# Reshaping a minibinder against a Porphyromonadaceae peptidase-domain protein

An arginine stood out on one strand of the target site, offering a positive charge, a long side chain to lean on and a backbone capable of hydrogen bonding. The target was a Peptidase S24/S26A/S26B/S26C domain-containing protein from Porphyromonadaceae, possibly a single domain of it, and the starting design was an 80-residue minibinder.

Target sequence: MAGLIEKDGKQSTMTVDSDVFFHEILARVNSGKRVKIRAKGSSMLPLVRSTKDVIFLSALTPDSIQEGRLLLVRIPRGYVLHRVEHVEGRRITLRGDGNPYQRERCTPDQVLAEATAVQRGKRLIELGSRLWWRYEHLWPKNDLVRRICLALYRRTLLRWGL

Starting binder: QEYELTKDISLEYKNFRPRIKKDGTMFIIYLPNKKLTEKELEEEREGFAIFLRLLWDWAEKNKYKLVPYWGGAIFKLKKQ

Predicted structure:
């Protein structure tokens, strides 16, 4: 059970349950505000570096569910913020840019919000920009090629803080 | 490691206390004084949601950036 960390009356820091975290984030997003978060994890490399980069969450629009968009989705194992790989009717296939294999499948009712920008160091990468297009289209889709590119990225540019 | 409330933030709610390090990093410290039942844990979860909302509203009112971390208990607090 994910939740508040219980201690024997001693002072502690706590890990926030993702349901609690996103309940408040989504309330703010759905009020029309663009909400900034940082995230732990490597599933959106190279675009989003764990704990460093800022993700801008926005409310869904009629155009949000389409190939190439980054969507926050609730699946049985929790929450993911991944790129839409394919849409077929009500079936949405998602894949983290940092995942060579793993994909998630969901329906529109599971989609909660859209990531419309990433602040990556000094660069603000907005949905619809040329740099966003590069991250969307030039990052390999082939499982093996992506795995190789990720390995090279992690050993070189990521180690150099890029 | 020094943790203290600054005079700019006097927010508290239930067992939740913000603490700010010298570098501006904010932690939420949880101070329960007993082992909790399942019902009490659910109430604490709801209480944390309220606390987070209050903290966020406080930051906005006082012109701080609060950038929550998904997957952690640590927040960044920066004056704009």
């Amino acid at each position: 059970m994910a939740g508040l960390i219980e201690k024997d009356g001693k002072q502690s820091t706590m890990t926030v349950d993702s349901d609690v975290f996103f309940h408040e984030i989504l309330a703010r997003v759905n009020s029309g505000k663009r909400v900034k978060i940082r995230a732990k994890g490597s599933s959106m490399l190279p675009l989003v570096r764990s704990t460093k980069d800022v993700i801008f969450l926005s409310a869904l629009t009629p155009d949000s569910i389409q190939e190439g968009r980054l969507l926050l989705v609730r699946i049985p194992r929790g929450y993911v913020l991944h790129r839409v790989e394919h849409v077929e009717g009500r079936r949405i296939t998602l894949r983290g840019d940092g995942n060579p294999y793993q994909r998630e499948r969901c329906t529109p009712d599971q989609v909660l919000a859209e990531a419309t920008a990433v602040q990556r160091g000094k660069r603000l990468i907005e949905l619809g920009s040329r740099l966003w297009w590069r991250y969307e289209h030039l990052w390999p889709k082939n499982d093996l090629v992506r795995r190789i590119c990720l390995a090279l990225y992690r050993r070189t540019l990521l180690r150099w803080g890029l | 490691q020094e943790y203290e409330l600054t005079k700019d933030i006097s927010l508290e709610y239930k067992n939740f206390r913000p603490r700010i390090k010298k570098d501006g990093t904010m932690f939420i410290i949880y101070l329960p004084n007993k082992k909790l039942t399942e019902k009490e844990l659910e109430e604490e979860r709801e209480g944390f949601a309220i606390f987070l909302r209050l903290l966020w509203d406080w930051a906005e009112k006082n012109k701080y950036k609060l950038v929550p971390y998904w997957g952690g208990a640590i927040f960044k607090l920066k004056k704009q």

Every structure and outcome described here was computed rather than measured. Each variant was made from the running best, initially the starting design, and compared with it.

## P68Q

Glutamine replaced Pro68 in the binder's third strand. The starting design had no reliable placement on the target, so the proline's partners were unknown. When P68Q was introduced, predicted binding weakened, and the replacement was dropped.

The variant could not be placed reliably either. Proline restricts the backbone, and losing that restraint may have mattered, but no contacts supported an explanation.

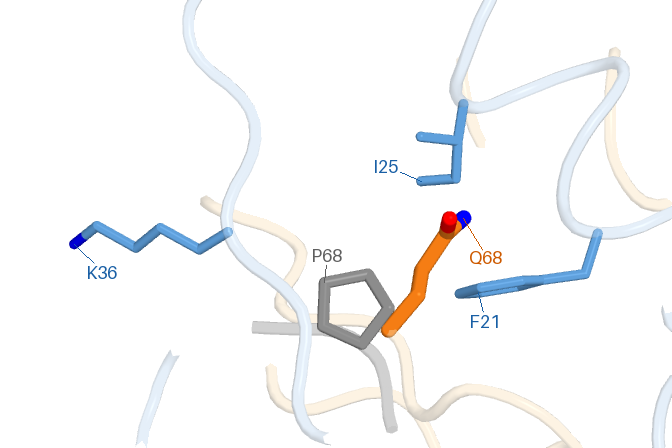
P68Q is shown with the old side chain in gray, the new one in orange and target residues Phe21, Ile25 and Lys36 in blue. The close-ups each come from a single predicted structure, whose polar contacts are dashed; the description keeps to bonds found in a majority of the models.

## N33H

The binder's loop residue Asn33, whose contacts were unknown, became histidine. The N33H variant's predicted binding paralleled that of the running best, so asparagine stayed. Exchanging a polar amide for a polar ring left the binder's position just as uncertain.

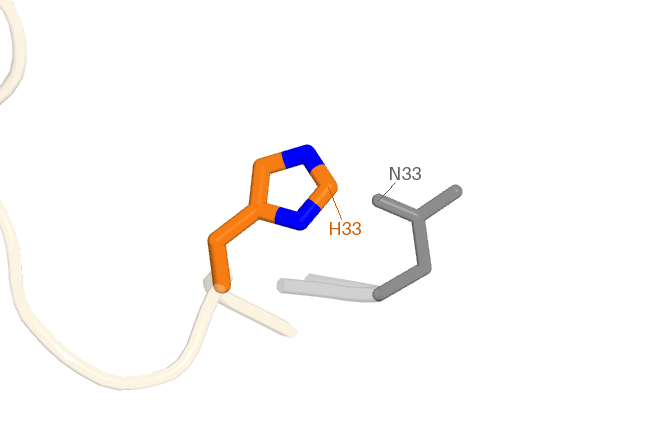
N33H is shown with the old binder laid onto the new pose and no target residue near enough to draw.

## W70Y

Tyrosine replaced Trp70, a binder loop residue with no assignable partners. With W70Y, the complex was expected to form less readily, and tryptophan was retained.

No dependable pose emerged. Tyrosine is also aromatic and can also donate a hydrogen bond, so the result tentatively suggested that tryptophan's size or shape mattered.

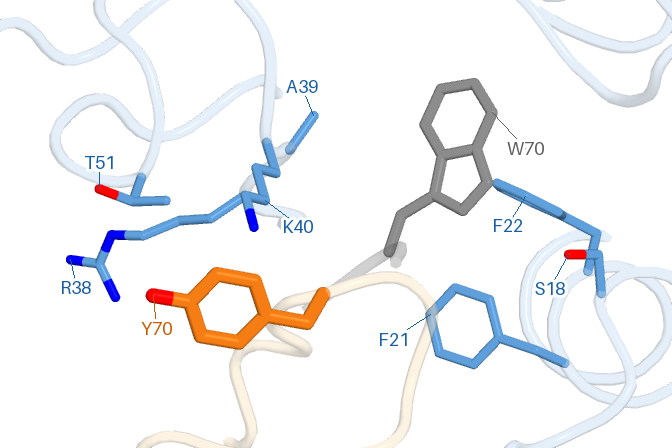
W70Y is shown with target residues Ser18, Phe21, Phe22, Arg38, Ala39, Lys40 and Thr51.

## L36K

Leu36, in a binder loop with undetermined contacts, became lysine. Relative to the running best, L36K seemed to leave modelled complex formation unaffected, and it was not kept. The pose remained unresolved, giving no clue as to why a positive charge and a hydrophobic side chain fared alike.

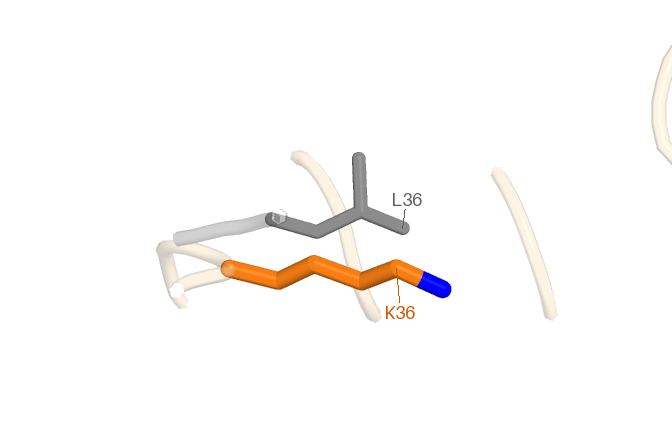
L36K is shown with the old binder laid onto the new pose and no target residue within drawing distance.

## L36K/W70I/A73L

This variant combined L36K with isoleucine for Trp70 and leucine for Ala73, all binder loop positions without known partners. With these replacements, binding was predicted to weaken, and the starting design remained the running best.

There were again no trustworthy contacts. Because L36K alone had made little difference, suspicion fell on W70I and A73L, although their effects could not be separated.

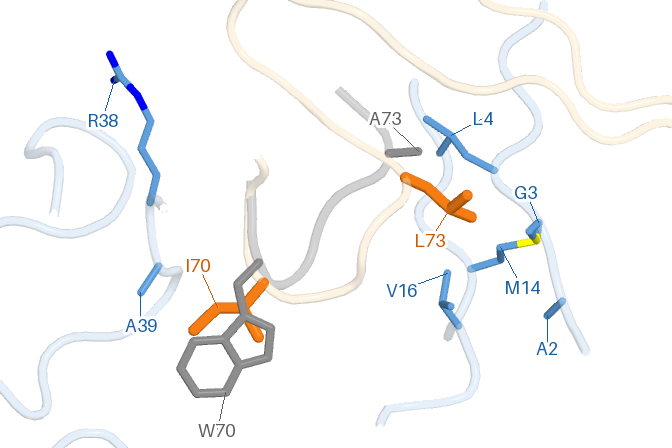
W70I and A73L are shown with target residues Ala2, Gly3, Leu4, Met14, Val16, Arg38 and Ala39.

## W56Q/E60W/W70Y

In the binder's helix, Trp56 became glutamine and Glu60 became tryptophan, alongside W70Y in the loop. None of the original residues had established contacts. When this set was introduced, computed binding weakened, and it was discarded.

The variant found no convincing pose. W70Y had already been unfavorable alone, so the result said little about either helix replacement.

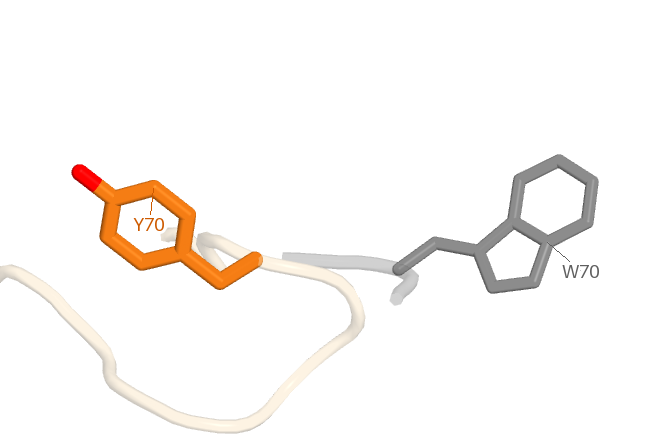
W70Y is shown with the old binder laid onto the new pose and no target residue close enough to include.

## W70R

Arginine replaced the binder's Trp70, whose partners were still unknown. The W70R variant underperformed the running best in predicted binding and was set aside.

Its placement was also uncertain. Arginine is large but flexible and charged, so bulk alone apparently could not substitute for tryptophan's fused rings.

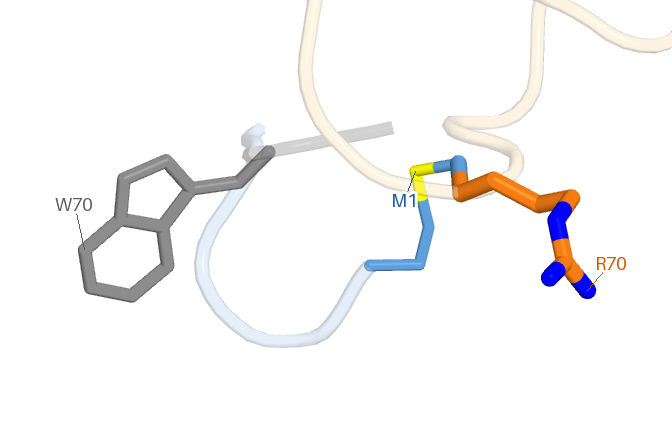
W70R is shown with target Met1, with the old binder laid onto the new pose.

## W56F

Trp56 in the binder's helix, with no defined contacts, became phenylalanine. With W56F, the complex was expected to form more readily, and this variant became the running best.

The binder now adopted a well-defined pose, with Phe56 resting against Ile25 and Arg28 on a target helix. A phenyl ring suits both isoleucine's hydrocarbon surface and arginine's long side chain. The smaller ring may have let the helices meet more comfortably than tryptophan did.

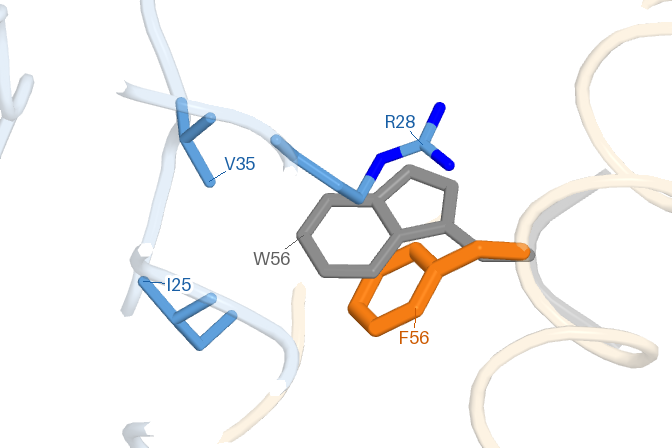
W56F is shown with target residues Ile25, Arg28 and Val35.

## L77E

Glutamate replaced Leu77, which lay in the binder's fourth strand and made no consistent target contact. Relative to the running best, L77E seemed to disfavor modelled complex formation, so leucine stayed.

Glu77 found no stable partner either, but the pose shifted. Binder Lys76 left target Arg38, binder Val67 reached target Val54, and binder Trp70 gained packing with target Phe21 and a hydrogen bond to Ser18. The charge may have disturbed the binder's own packing, altering the interface indirectly.

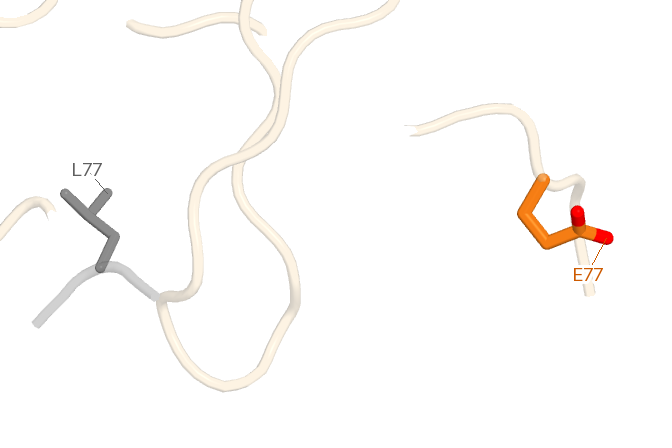
L77E is shown with the old binder laid onto the new pose and no target residue near enough to draw.

## W70F

Phenylalanine replaced the binder's Trp70, which in the running best nestled among target Phe22, Ile37, Ala39, Tyr79, Val80 and Leu81. Its backbone also hydrogen-bonded to that of target Arg38. With W70F, binding was predicted to weaken sharply, and the replacement was rejected.

The variant lost its well-defined pose. This largely hydrophobic pocket probably needed the full surface of tryptophan, an inference consistent with the earlier tyrosine, arginine and isoleucine-containing variants. The same exchange had helped at position 56, showing how much its value depended on the surroundings.

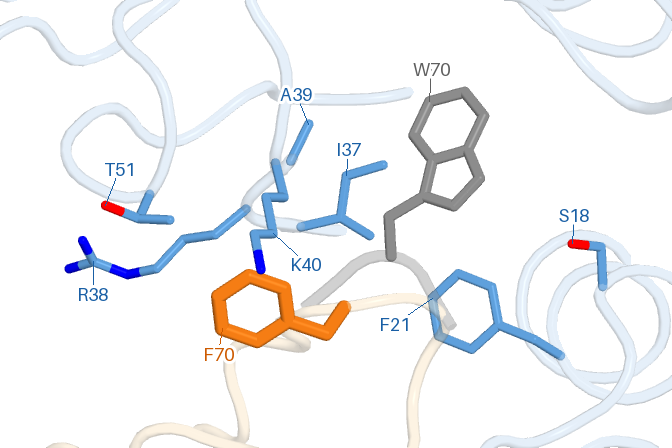
W70F is shown laid onto the earlier design's pose, with target residues Ser18, Phe21, Ile37, Arg38, Ala39, Lys40 and Thr51.

## F48Y

Phe48 in the binder's helix, which lay against target Val16, became tyrosine. When F48Y was introduced into the running best, predicted binding improved, and it was carried forward with W56F.

Tyr48 still touched Val16. Elsewhere, binder Asp57 lost its salt bridge to target Arg28, and binder Trp70 lost contact with target Ala39. The added hydroxyl may have suited a partly exposed position, but the contacts did not explain the gain.

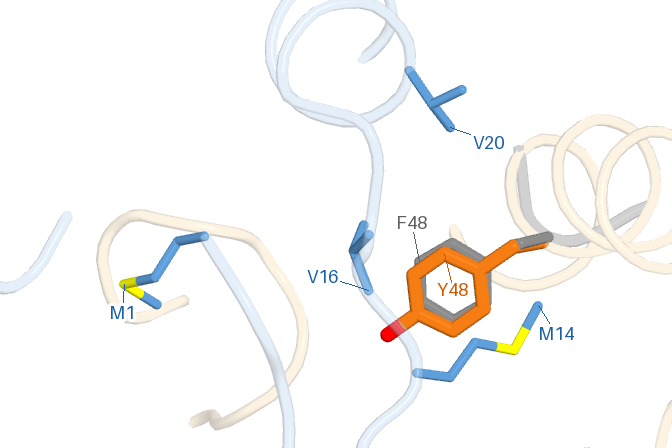
F48Y is shown with target residues Met1, Met14, Val16 and Val20.

## D23K/F27D/L31Q

The binder's loop residue Asp23 became lysine, Phe27 in its second strand became aspartate, and its loop residue Leu31 became glutamine. The first two had no lasting target contacts, while Leu31 grazed target Glu6. This variant outperformed the running best in predicted binding, and all three replacements were kept.

Asp27 touched and hydrogen-bonded to target Thr13, Gln31 brushed target Ile5, and Lys23 remained unengaged. Binder Arg45, Tyr48 and Ala49 gained contacts with target Met1, Phe21 and Glu24, respectively. A polar partner for threonine was a plausible benefit, but no replacement was tested alone, so the credit belonged to the set.

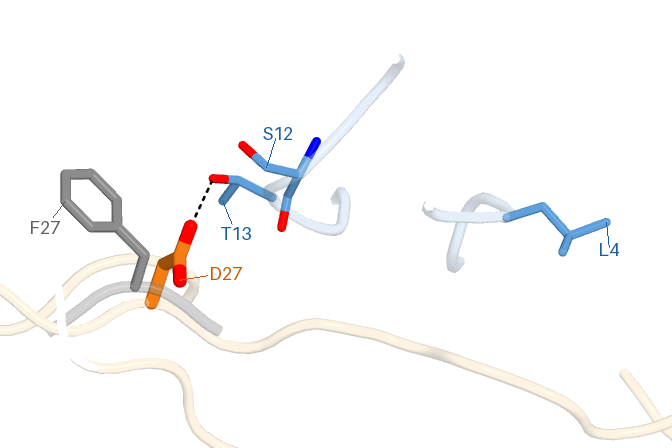
F27D is shown with target residues Leu4, Ser12 and Thr13.

## V67A

Alanine replaced Val67 in the binder's third strand, where valine lay along target Lys36, Ile37 and Arg38. With V67A, the complex was expected to form less readily, so valine was retained.

Ala67 kept Lys36 and Ile37 and reached target Val54, but lost Arg38. Binder Phe56 gained target Val35, while Trp70 traded target Lys40 for Ala39. Binder Asp27 stopped packing against target Thr13, and Ile28 lost its backbone hydrogen bond to target Met14. Valine's branched side chain may have held the binder at an angle that served both regions.

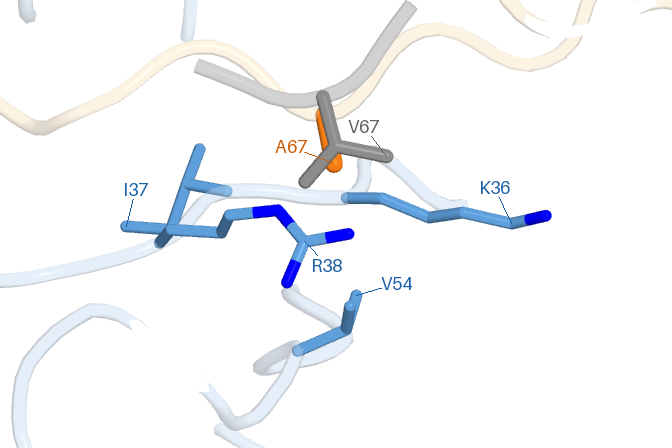
V67A is shown with target residues Lys36, Ile37, Arg38 and Val54.

## L41E

Leu41, a binder helix residue with no persistent target contact, became glutamate. Relative to the running best, L41E seemed to favor modelled complex formation, and it was carried forward.

Glu41 had no regular partner either, and binder Arg45 lost its contact with target Met1, so the contacts left the improvement unexplained. Glutamate generally suits helices better than strands, which might partly account for the contrast with L77E.

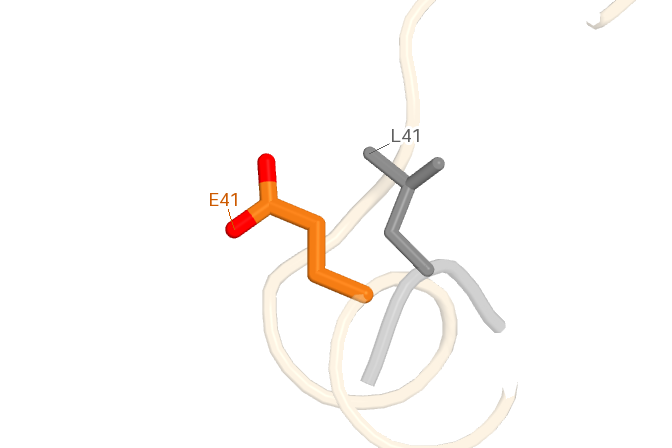
L41E is shown with no target residue close enough to draw.

## Y69E

Glutamate replaced the binder's loop residue Tyr69, which leaned on target Arg38 and Thr51. With Y69E, binding was predicted to weaken, and tyrosine stayed.

Glu69 touched Arg38 without forming a salt bridge and lost Thr51. Binder Glu41 and Asp57 gained salt bridges to target Lys7 and Arg28, respectively, and Val67 reached target Val54. However, binder Arg19 lost its hydrogen bond to the backbone of target Gln11, and Asp27 parted from target Thr13. A broad ring apparently served this arginine better than an opposite charge did.

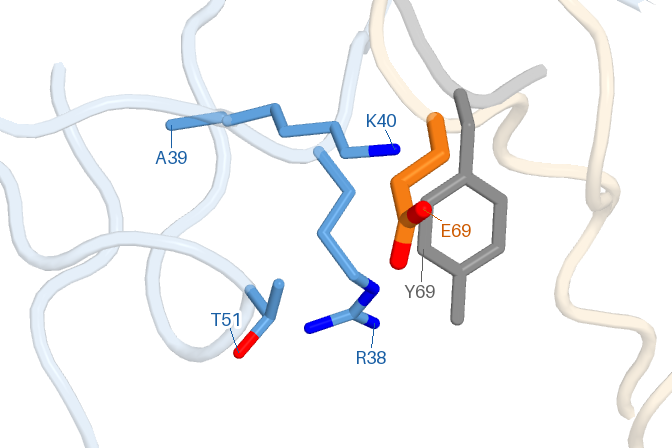
Y69E is shown with target residues Arg38, Ala39, Lys40 and Thr51.

## L52K

Leu52 in the binder's helix, seated against target Phe21 and Glu24, became lysine. When L52K was introduced, computed binding weakened greatly, and the variant was discarded.

The binder could no longer be placed with confidence. Although Glu24 offered a complementary charge, the likely cost of burying lysine beside Phe21 and losing leucine's packing seemed to outweigh any attraction.

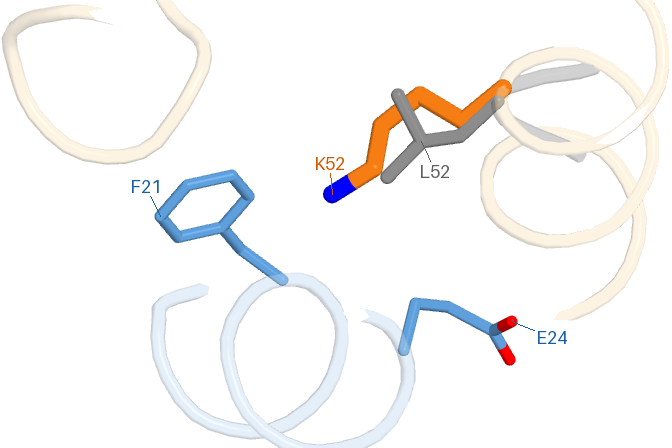
L52K is shown laid onto the earlier design's pose, with target residues Phe21 and Glu24.

## Y48I

Isoleucine replaced the binder's Tyr48, which by now spanned target Met14, Val16, Val20 and Phe21. The Y48I variant's predicted binding fell far below that of the running best, so tyrosine was retained.

Ile48 reached only Val20, and the pose moved. Binder Arg19 and Ile29 lost target Gln11, and Ala49 lost target Glu24. New contacts from binder Asp57 to target Arg28, and from Trp70 to target Ser18 and Phe21, did not compensate. Since phenylalanine and tyrosine had both supported the interface, this patch probably required the reach of an aromatic ring.

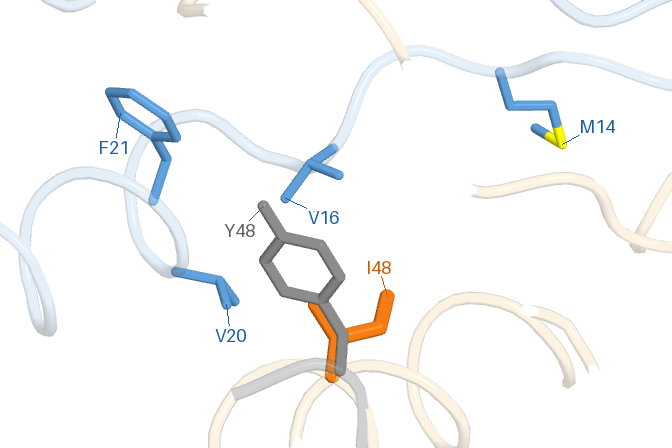
Y48I is shown with target residues Met14, Val16, Val20 and Phe21.

## D23K/F27D/L31Q/L41E/F48Y/W56F

The overall best design carried these six replacements and was predicted to bind far better than the start, with a confidently modelled interface.

Final binder: QEYELTKDISLEYKNFRPRIKKKGTMDIIYQPNKKLTEKEEEEEREGYAIFLRLLFDWAEKNKYKLVPYWGGAIFKLKKQ

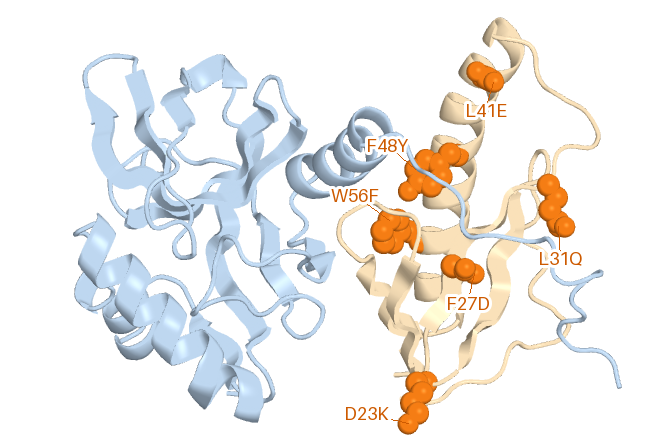
The whole final complex is shown with the target in pale blue, the binder in pale orange and the side chains that differ from the start as orange spheres.

## What this target wanted from a binder

The predictions favored tryptophan at binder position 70, where it finally lay among target Phe22, Ile37, Lys40, Leu72, Tyr79, Val80 and Leu81. Beside this pocket, target Arg38 formed backbone hydrogen bonds with binder Pro68 and Trp70 and packed against Val67, Tyr69 and Lys76. Branched valine was preferred to alanine at 67, and aromatic tyrosine to glutamate at 69.

Along the binder's helix, the models favored tyrosine at 48, hydrophobic leucine at 52 and phenylalanine rather than tryptophan at 56. Salt bridges from binder Arg45 to target Asp17 and from binder Arg53 to target Glu24 flanked this face, though neither arginine was varied.

The target loop from Gln11 to Met14 was met by hydrogen bonds from binder Arg19, Asp27, Gln31 and the Ile28 backbone, with Phe16 and Tyr30 against target Met14. Polar side chains at 27 and 31 fitted this arrangement, although they were tested only within a set.

The predictions argued against shrinking Trp70 or Val67, removing the rings at 48 or 69, exchanging Pro68 for glutamine, and putting a charge in place of Leu52 or Leu77. Extra salt bridges did not rescue variants that gave up aromatic packing and hydrogen bonding to the target loop.